# Reading a nanobody interface on a DUF4178 protein

The target is a DUF4178 domain-containing protein, and the sequence used here may cover just one domain of it. The binding site lies across several strands and their connecting loops, where aromatic and other nonpolar side chains mix with charged ones. The binder is a nanobody (VHH). Every structure and binding effect described here is computed, not measured.

Target sequence: MSKFISWKNNWLSGNFQLFADGVQKGVITFATWKSDAESMFEDKNYFFSNEGFWQSRTQVIDRKTNETVAMITYDTWKSKAVISLKSGEQYEWKSTNLWRSKWTVSNYKDEHIMYSASSSSGALSSDTDNELLMIAGLFIKQIYNKQAIVLIACFMPIITISTLRD

Starting nanobody: EVQLVESGGGLVQAGESLRLSCAASGSIFSILEMGWYRQPPGKQREGVAAINVRDRTYYAESVKGRFAISKANAKNTVYLQMNSLRPEDTAVYYCKVIEVGTNYWGQGTQVTVSS

Predicted structure:
């Protein structure tokens, strides 16, 4: 009943390679100039277009039809997000531990995806066949990873120019 | 298997304009982003401009308002219009194309701006 997908990710690019039964089934590739991304998984191709100040929304576009098929909205304060499908169905993305190494995507009914990650790899278990949800769960995690890096850089002490003169 | 062909570089006087072109050919599936990077003499390569699959454009602060990026989707070609050129714009300019799954770099074209 459950699907199992593993992934490997690149620290520098943030890109993902997705595997089922040891066979690569997909990729997520991030743009250089923004956190936009494009995915390909089993012949489905989606573009994740970040919008708004502080990347408050992500529009998910089917690359074959050029239509919006989902919208992602973020609650950064609670480490949560909502994936809203074109059908009107909604799924909550949430971290299940403080280290954000485990998270879920769920409609709290019959569709549940559980993710567990290390620094450069991970795996998910899904009771749904919806590839868009599986990929969106990885995309959202990467968005929060990038936000965490920015927050750390803003609050870390740095050596000033004046100290270099001494 | 994508090949990038850059053109349009050269020697110009400060204040003049150049237009760079980069045509992508080969087995192209899906282009996520096209852009231009430059390496000034003795410095590290830096980003100049990019345009994504939805025609959103991005610019380095040093070129904003002077350079304009555009593309011709039917030709898989990206252009960089460089106006009001300055001596500090002197660099080797590289085209970069990001395709889903991999990315590609051009061979580079020299742009030299004399005072």
């Amino acid at each position: 009943m459950s699907k199992f997908i593993s992934w490997k990710n690149n620290w520098l690019s943030g890109n993902f390679q997705l595997f089922a039964d040891g066979v690569q089934k997909g990729v997520i590739t991030f743009a250089t100039w923004k956190s936009d991304a494009e995915s390909m998984f089993e012949d489905k191709n989606y573009f994740f277009s970040n919008e708004g100040f502080w990347q408050s929304r992500t529009q998910v576009i089917d690359r074959k039809t050029n239509e919006t098929v989902a919208m992602i909205t973020y609650d950064t304060w609670k480490s949560k997000a909502v994936i809203s499908l074109k059908s009107g169905e909604q799924y909550e993305w949430k971290s299940t531990n403080l280290w954000r190494s485990k998270w879920t995507v769920s409609n709290y009914k019959d569709e549940h995806i559980m993710y567990s990650a290390s620094s450069s790899s991970g795996a998910l278990s899904s009771d749904t066949d919806n590839e868009l949800l599986m990929i969106a769960g990885l995309f959202i995690k990467q968005i929060y990873n990038k936000q965490a890096i920015v927050l750390i850089a803003c609050f870390m002490p740095i050596i000033t120019i004046s100290t270099l003169r001494d | 298997e994508v090949q990038l062909v850059e053109s349009g570089g050269g020697l110009v006087q400060a204040g003049e304009s150049l237009r760079l072109s980069c045509a992508a050919s080969g087995s192209i599936f899906s282009i996520l982003e096209m852009g231009w990077y430059r390496q000034p003499p003795g410095k590290q390569r830096e980003g100049v401009a990019a345009i994504n699959v939805r025609d959103r454009t991005y610019y380095a602060e040093s070129v904003k308002g002077r350079f304009a990026i555009s593309k011709a989707n039917a030709k898989n070609t990206v252009y960089l219009q460089m106006n009001s050129l300055r001596p500090e714009d002197t660099a080797v300019y590289y085209c970069k194309v990001i395709e889903v799954g991999t990315n590609y770099w051009g061979q580079g074209t020299q742009v030299t701006v004399s005072s």

Residues are numbered sequentially along each chain, without an antibody numbering scheme. On the target, the strands contribute T29, F30, E38, M40, F47 and I61, among others, while the loops supply A31 through K34, D36 and R63. Each variant is compared with the baseline, the best design so far, and all substitutions are in the nanobody.

## CDR3 and CDR1 along target residues 29 to 40

G101F, in CDR3, is expected to reduce affinity sharply. In the baseline, the backbone of G101 forms a hydrogen bond with target T29. With phenylalanine there, the nanobody has no reliable modelled placement. Glycine fits tight spaces and allows backbone angles that other residues resist, so a large ring may keep the loop from making this close approach.

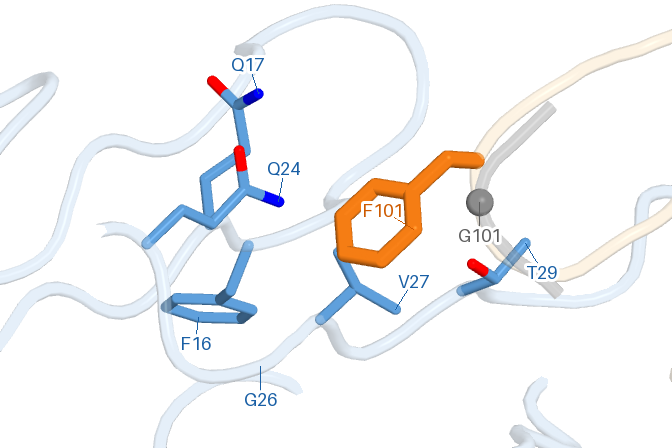
G101F overlaid on the baseline pose near target V27 and T29, with the old side chain in gray, the new one in orange and target residues in blue. Throughout, dashed lines are the polar contacts of just the one model drawn; the description keeps to bonds found in a majority of the models.

With E33V, in CDR1, predicted affinity is far lower. The nanobody's glutamate hydrogen-bonds to the backbone of target T32 and rests against target W33. Valine is shorter and has no polar group to make that bond, which plausibly explains why the variant finds no convincing pose.

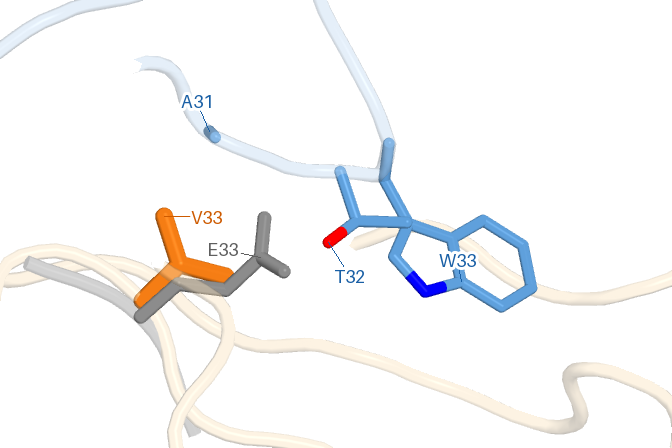
E33V overlaid on the baseline pose, with target A31, T32 and W33.

L32A is predicted to bind much worse. This CDR1 leucine nestles among target T29, F30, A31, E38 and F47, in the middle of the site. The alanine variant cannot be placed with confidence. A lone methyl group probably leaves empty much of the space that leucine fills.

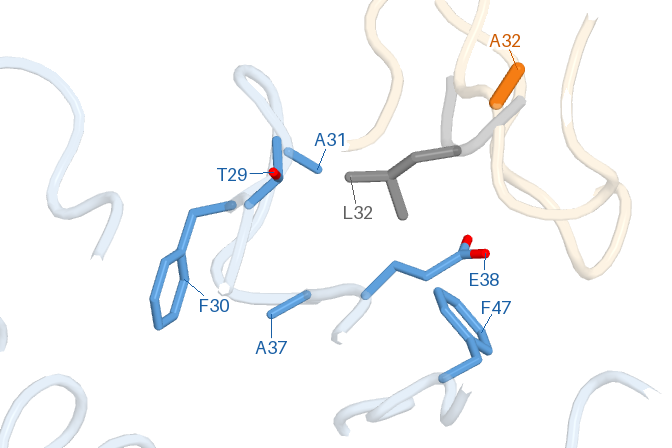
L32A overlaid on the baseline pose, surrounded by target T29, F30, A31, A37, E38 and F47.

F29N leaves predicted affinity about the same. The CDR1 phenylalanine lies against target M40, whereas asparagine makes no lasting contact with the target. A ring against methionine is a reasonable nonpolar pairing, but this one appears to add little. The starting design remains the baseline.

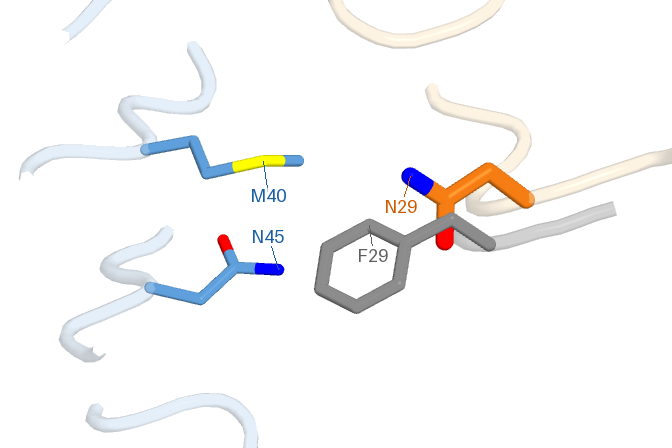
F29N beside target M40 and N45.

## CDR2 and the target's aromatic residues

R54H ranks far worse. In the baseline, this CDR2 arginine lies against target F47 and I61, a reminder that a long, charged side chain can also provide packing surface. The histidine variant has no dependable pose. Its shorter, stiffer side chain may be unable to cover the same patch.

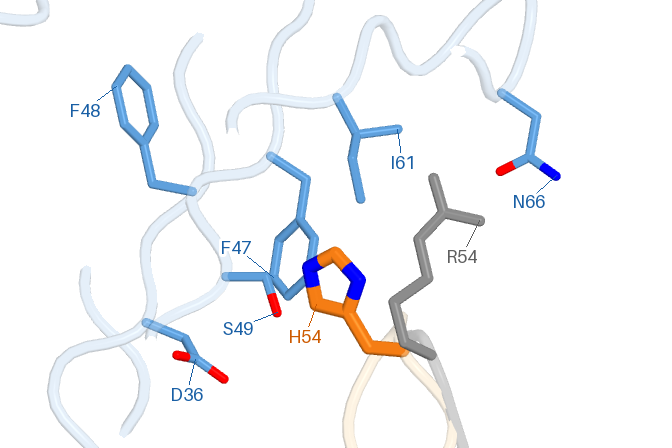
R54H overlaid on the baseline pose, near target D36, F47, S49 and I61.

For Y58W, predicted affinity decreases steeply. The CDR2 tyrosine sits against target W33 and K34, and with tryptophan the modelled complex becomes uncertain. Both side chains are aromatic, but the wider double ring may be too bulky for the room beside this target loop.

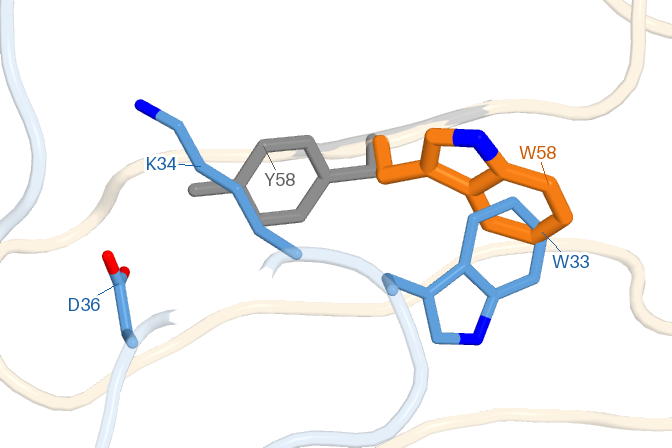
Y58W overlaid on the baseline pose, with target W33, K34 and D36.

## CDR3 opposite target T29 to T32

G101I is predicted to bind far worse. The variant yields no trustworthy pose in which to look for the backbone hydrogen bond to target T29. Isoleucine is smaller than phenylalanine, but it branches right next to the backbone, so it too could crowd the target or restrict the loop.

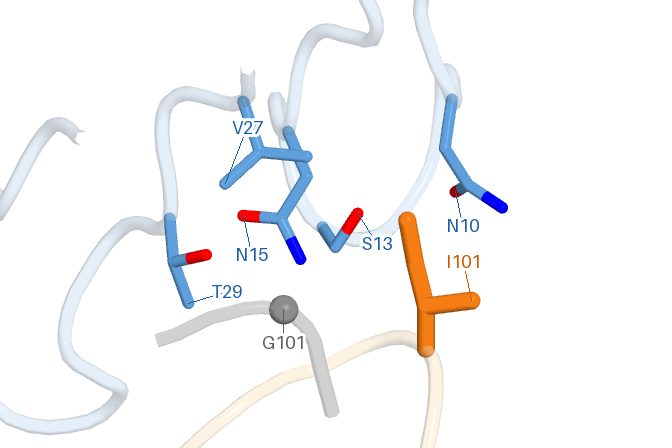
G101I overlaid on the baseline pose, near target N15, V27 and T29.

K96T, at the base of CDR3, ranks about level with the baseline. The lysine hydrogen-bonds to target T32, while threonine has no persistent target contact. Nearby, nanobody E33 gains a hydrogen bond to target T32, and framework residue Y37 loses its bond to target W33. These changes may roughly offset one another. The substitution is not carried forward.

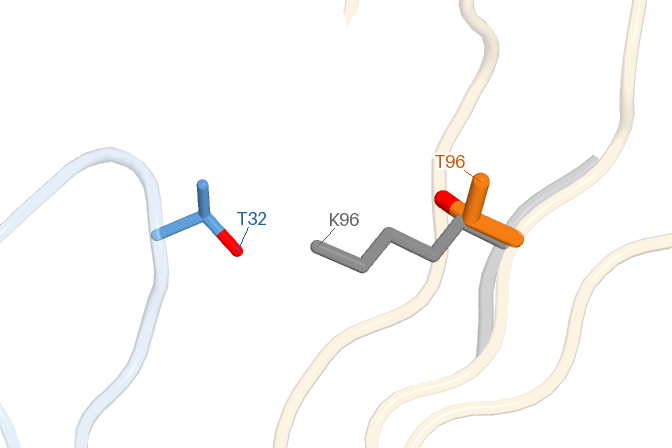
K96T with target T32.

I98E is expected to reduce affinity greatly. The CDR3 isoleucine rests on target A31, a small nonpolar residue, and the glutamate variant does not settle into a clear pose. A carboxylate pressed against alanine would give up water without gaining a polar partner, a likely cost on top of losing isoleucine's fit.

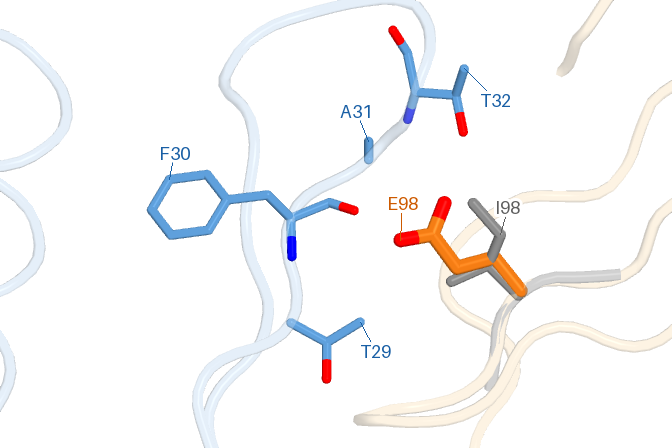
I98E overlaid on the baseline pose, facing target T29, F30, A31 and T32.

## Around target W33, T29 and E38

With Y58M, predicted affinity is essentially unchanged. Methionine lies against target W33 and K34 just as tyrosine does, and nanobody R56 picks up contact with target K34. Together with Y58W, this suggests that fit matters more here than aromaticity: a flexible chain can adapt where a larger, rigid ring may not. The baseline keeps its tyrosine.

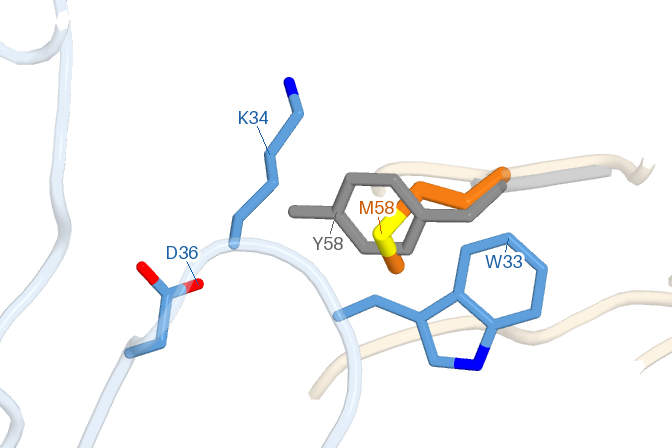
Y58M next to target W33, K34 and D36.

G101S ranks much worse. Serine is a small addition, yet the pose that lets G101 hydrogen-bond to target T29 is no longer confidently modelled. Aromatic, branched and small polar replacements all share this result. The simplest inference is that the position needs glycine itself, for its backbone freedom, its lack of a side chain, or both.

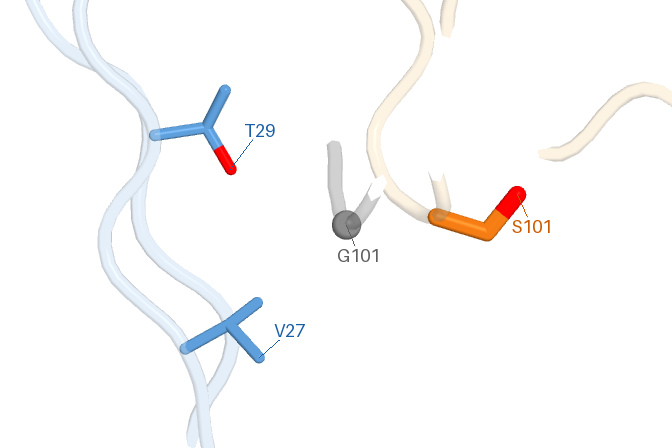
G101S overlaid on the baseline pose, beside target V27 and T29.

For S30Q, in CDR1, predicted affinity is much lower. The serine hydrogen-bonds to both target E38 and R63, which suits a hydroxyl's ability to donate and accept. Glutamine can also do both, but the variant has no reliable placement. Its polar group probably extends too far for a space that serine fits.

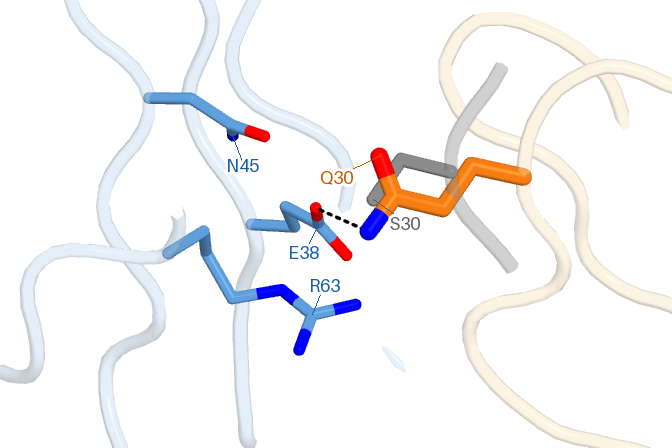
S30Q with target E38, N45 and R63.

I98P is predicted to bind far worse. In place of isoleucine's contact with target A31, the variant gives only an uncertain pose. Proline is nonpolar, but it constrains the backbone and removes an amide hydrogen, which may distort CDR3. Taken with I98E, this points to a need for nonpolar packing from a residue that preserves the loop's shape.

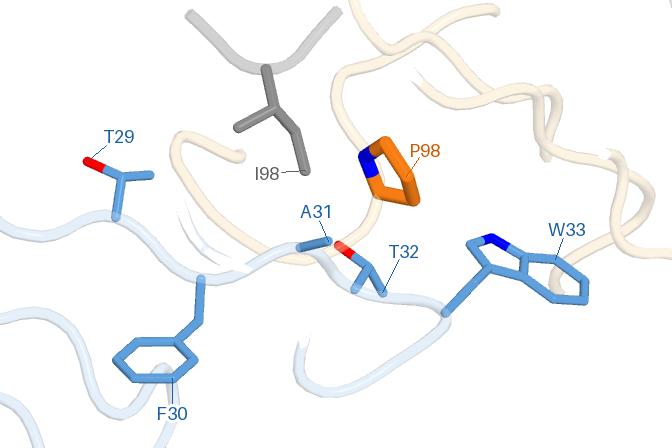
I98P overlaid on the baseline pose, along target T29 to W33.

Y59M makes no appreciable difference to predicted affinity. At this CDR2 position, tyrosine and methionine alike only graze target W33, so there seems to be little interaction to gain or lose. The substitution is not kept.

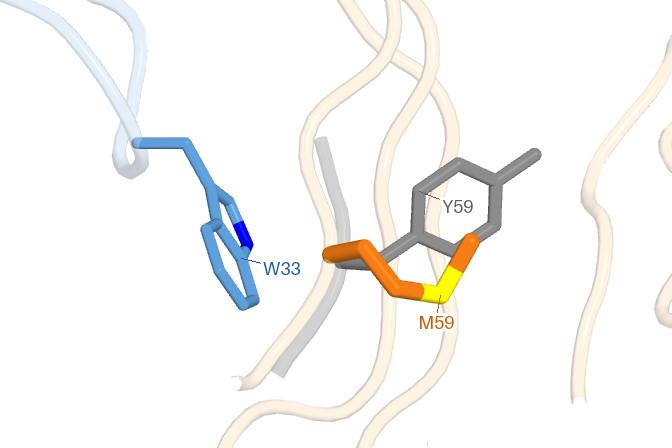
Y59M near target W33.

With S30G, predicted affinity decreases sharply. Glycine removes the hydroxyl that links the nanobody to target E38 and R63, and the resulting pose is unreliable. Since glycine cannot crowd anything, smallness alone seems insufficient here, and the serine's hydrogen bonds probably matter.

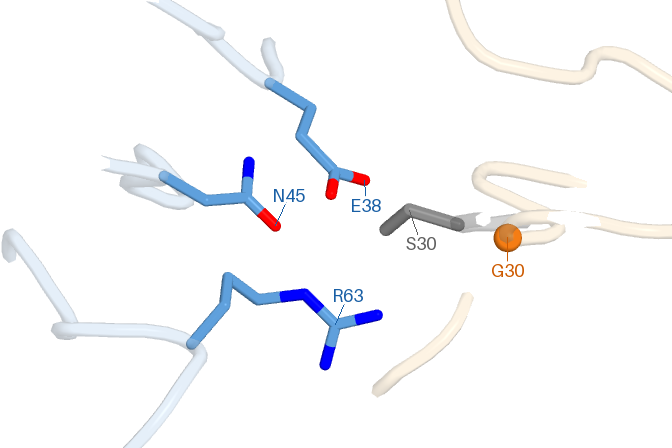
S30G with target E38, N45 and R63.

## The outer positions of CDR3

E99Q is expected to enhance affinity. Glutamate and glutamine both make only glancing contact with target T29, so the contacts do not explain the gain. The substitution removes a negative charge while keeping nearly the same shape, which might influence the loop or its longer-range electrostatics. This variant becomes the new baseline.

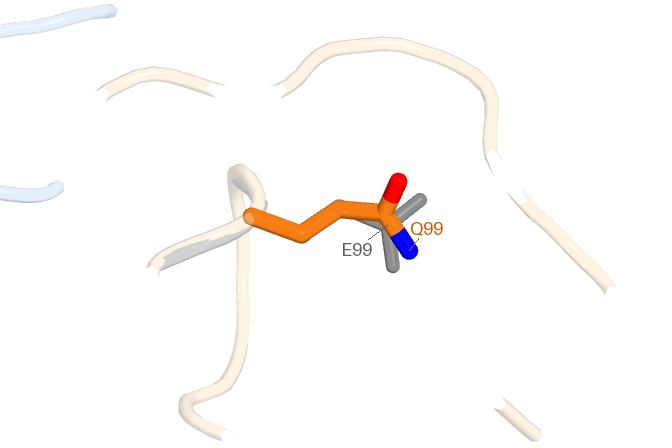
E99Q, with no target residue close enough to be drawn.

When N103E is added to that baseline, predicted affinity increases. Neither asparagine nor glutamate holds a contact with the target at this CDR3 position. The differences appear in CDR2, where nanobody V53 now rests against target R63 and nanobody R56 gains a hydrogen bond to target S49.

The effect therefore looks indirect, perhaps a small adjustment in how the nanobody sits. Because E99Q removes a negative charge and N103E adds one, a simple preference about net charge cannot explain both. The baseline now carries E99Q+N103E.

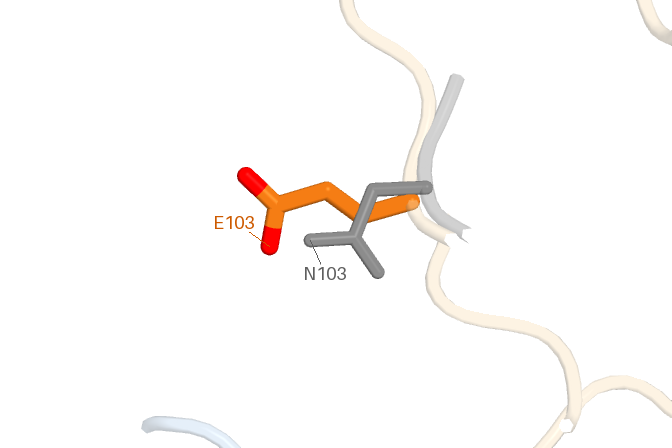
N103E, with no target residue near enough to appear.

## CDR1 between target E38 and R63

S30T ranks far worse than this baseline. Threonine keeps a hydroxyl, but where serine hydrogen-bonds to target E38 and R63, it only brushes those residues and target N45. Nanobody F29 also loses contact with target M40, and nanobody V53 with target R63. The extra methyl group may push the loop out of position. Alongside S30Q and S30G, this suggests that the site needs both serine's hydroxyl and its compact shape, and S30 stays.

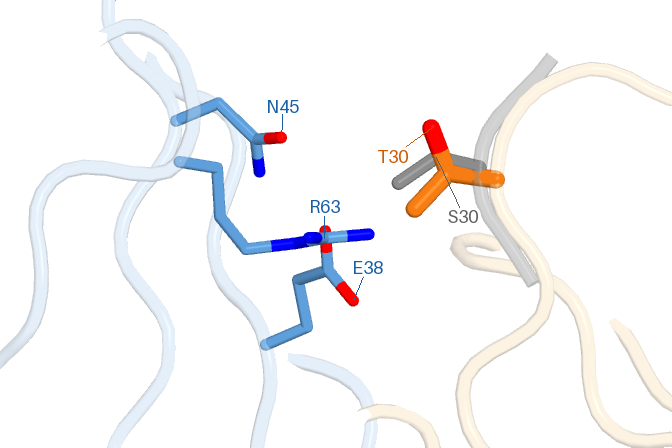
S30T beside target E38, N45 and R63.

## The whole interface

The best design overall is E99Q+N103E, which ranks far better than the starting nanobody.

Final nanobody: EVQLVESGGGLVQAGESLRLSCAASGSIFSILEMGWYRQPPGKQREGVAAINVRDRTYYAESVKGRFAISKANAKNTVYLQMNSLRPEDTAVYYCKVIQVGTEYWGQGTQVTVSS

Its modelled interface is moderately confident and retains the main starting contacts. In addition to the CDR2 contacts gained with N103E, nanobody L32 also reaches target A37. Nanobody R56, which starts out close to the like-charged target K34, forms a salt bridge with target E51.

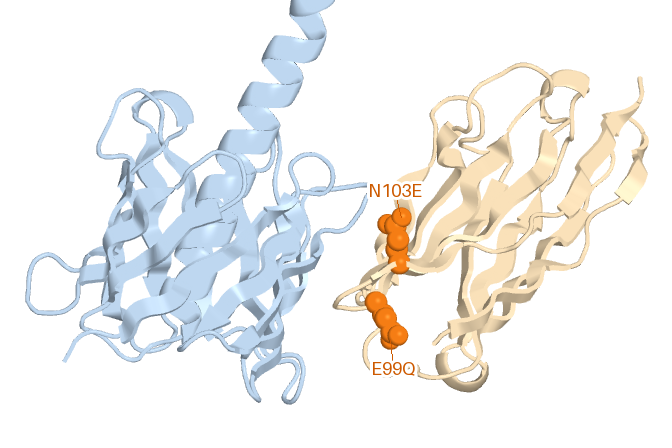
The final complex, with the target in pale blue, the nanobody in pale orange and the side chains that differ from the start as orange spheres.

## What this target wants from a binder

In CDR1, the predictions favor a leucine-sized nonpolar side chain at position 32, filling the space by target F30, A31 and F47. They favor serine at 30, bridging target E38 and R63, and glutamate at 33, reaching the backbone of the target's T32 loop. Shrinking position 32, changing the size of 30 or making 33 short and nonpolar is expected to cost a great deal.

In CDR2, they favor the long arginine at 54 over histidine for covering target F47 and I61. Position 58 takes tyrosine or methionine against target W33 and K34, but tryptophan is best avoided. In CDR3, they favor isoleucine at 98 against target A31, avoiding glutamate or proline, and glycine at 101, where every side chain tried is predicted to bind much worse.

Nanobody positions 29, 59 and 96 each tolerate the one substitution tried. The predicted gains come from glutamine at 99 and glutamate at 103, which make little or no contact with the target. For this site, the predictions favor keeping the closely fitted central residues and exploring the CDR3 positions around them.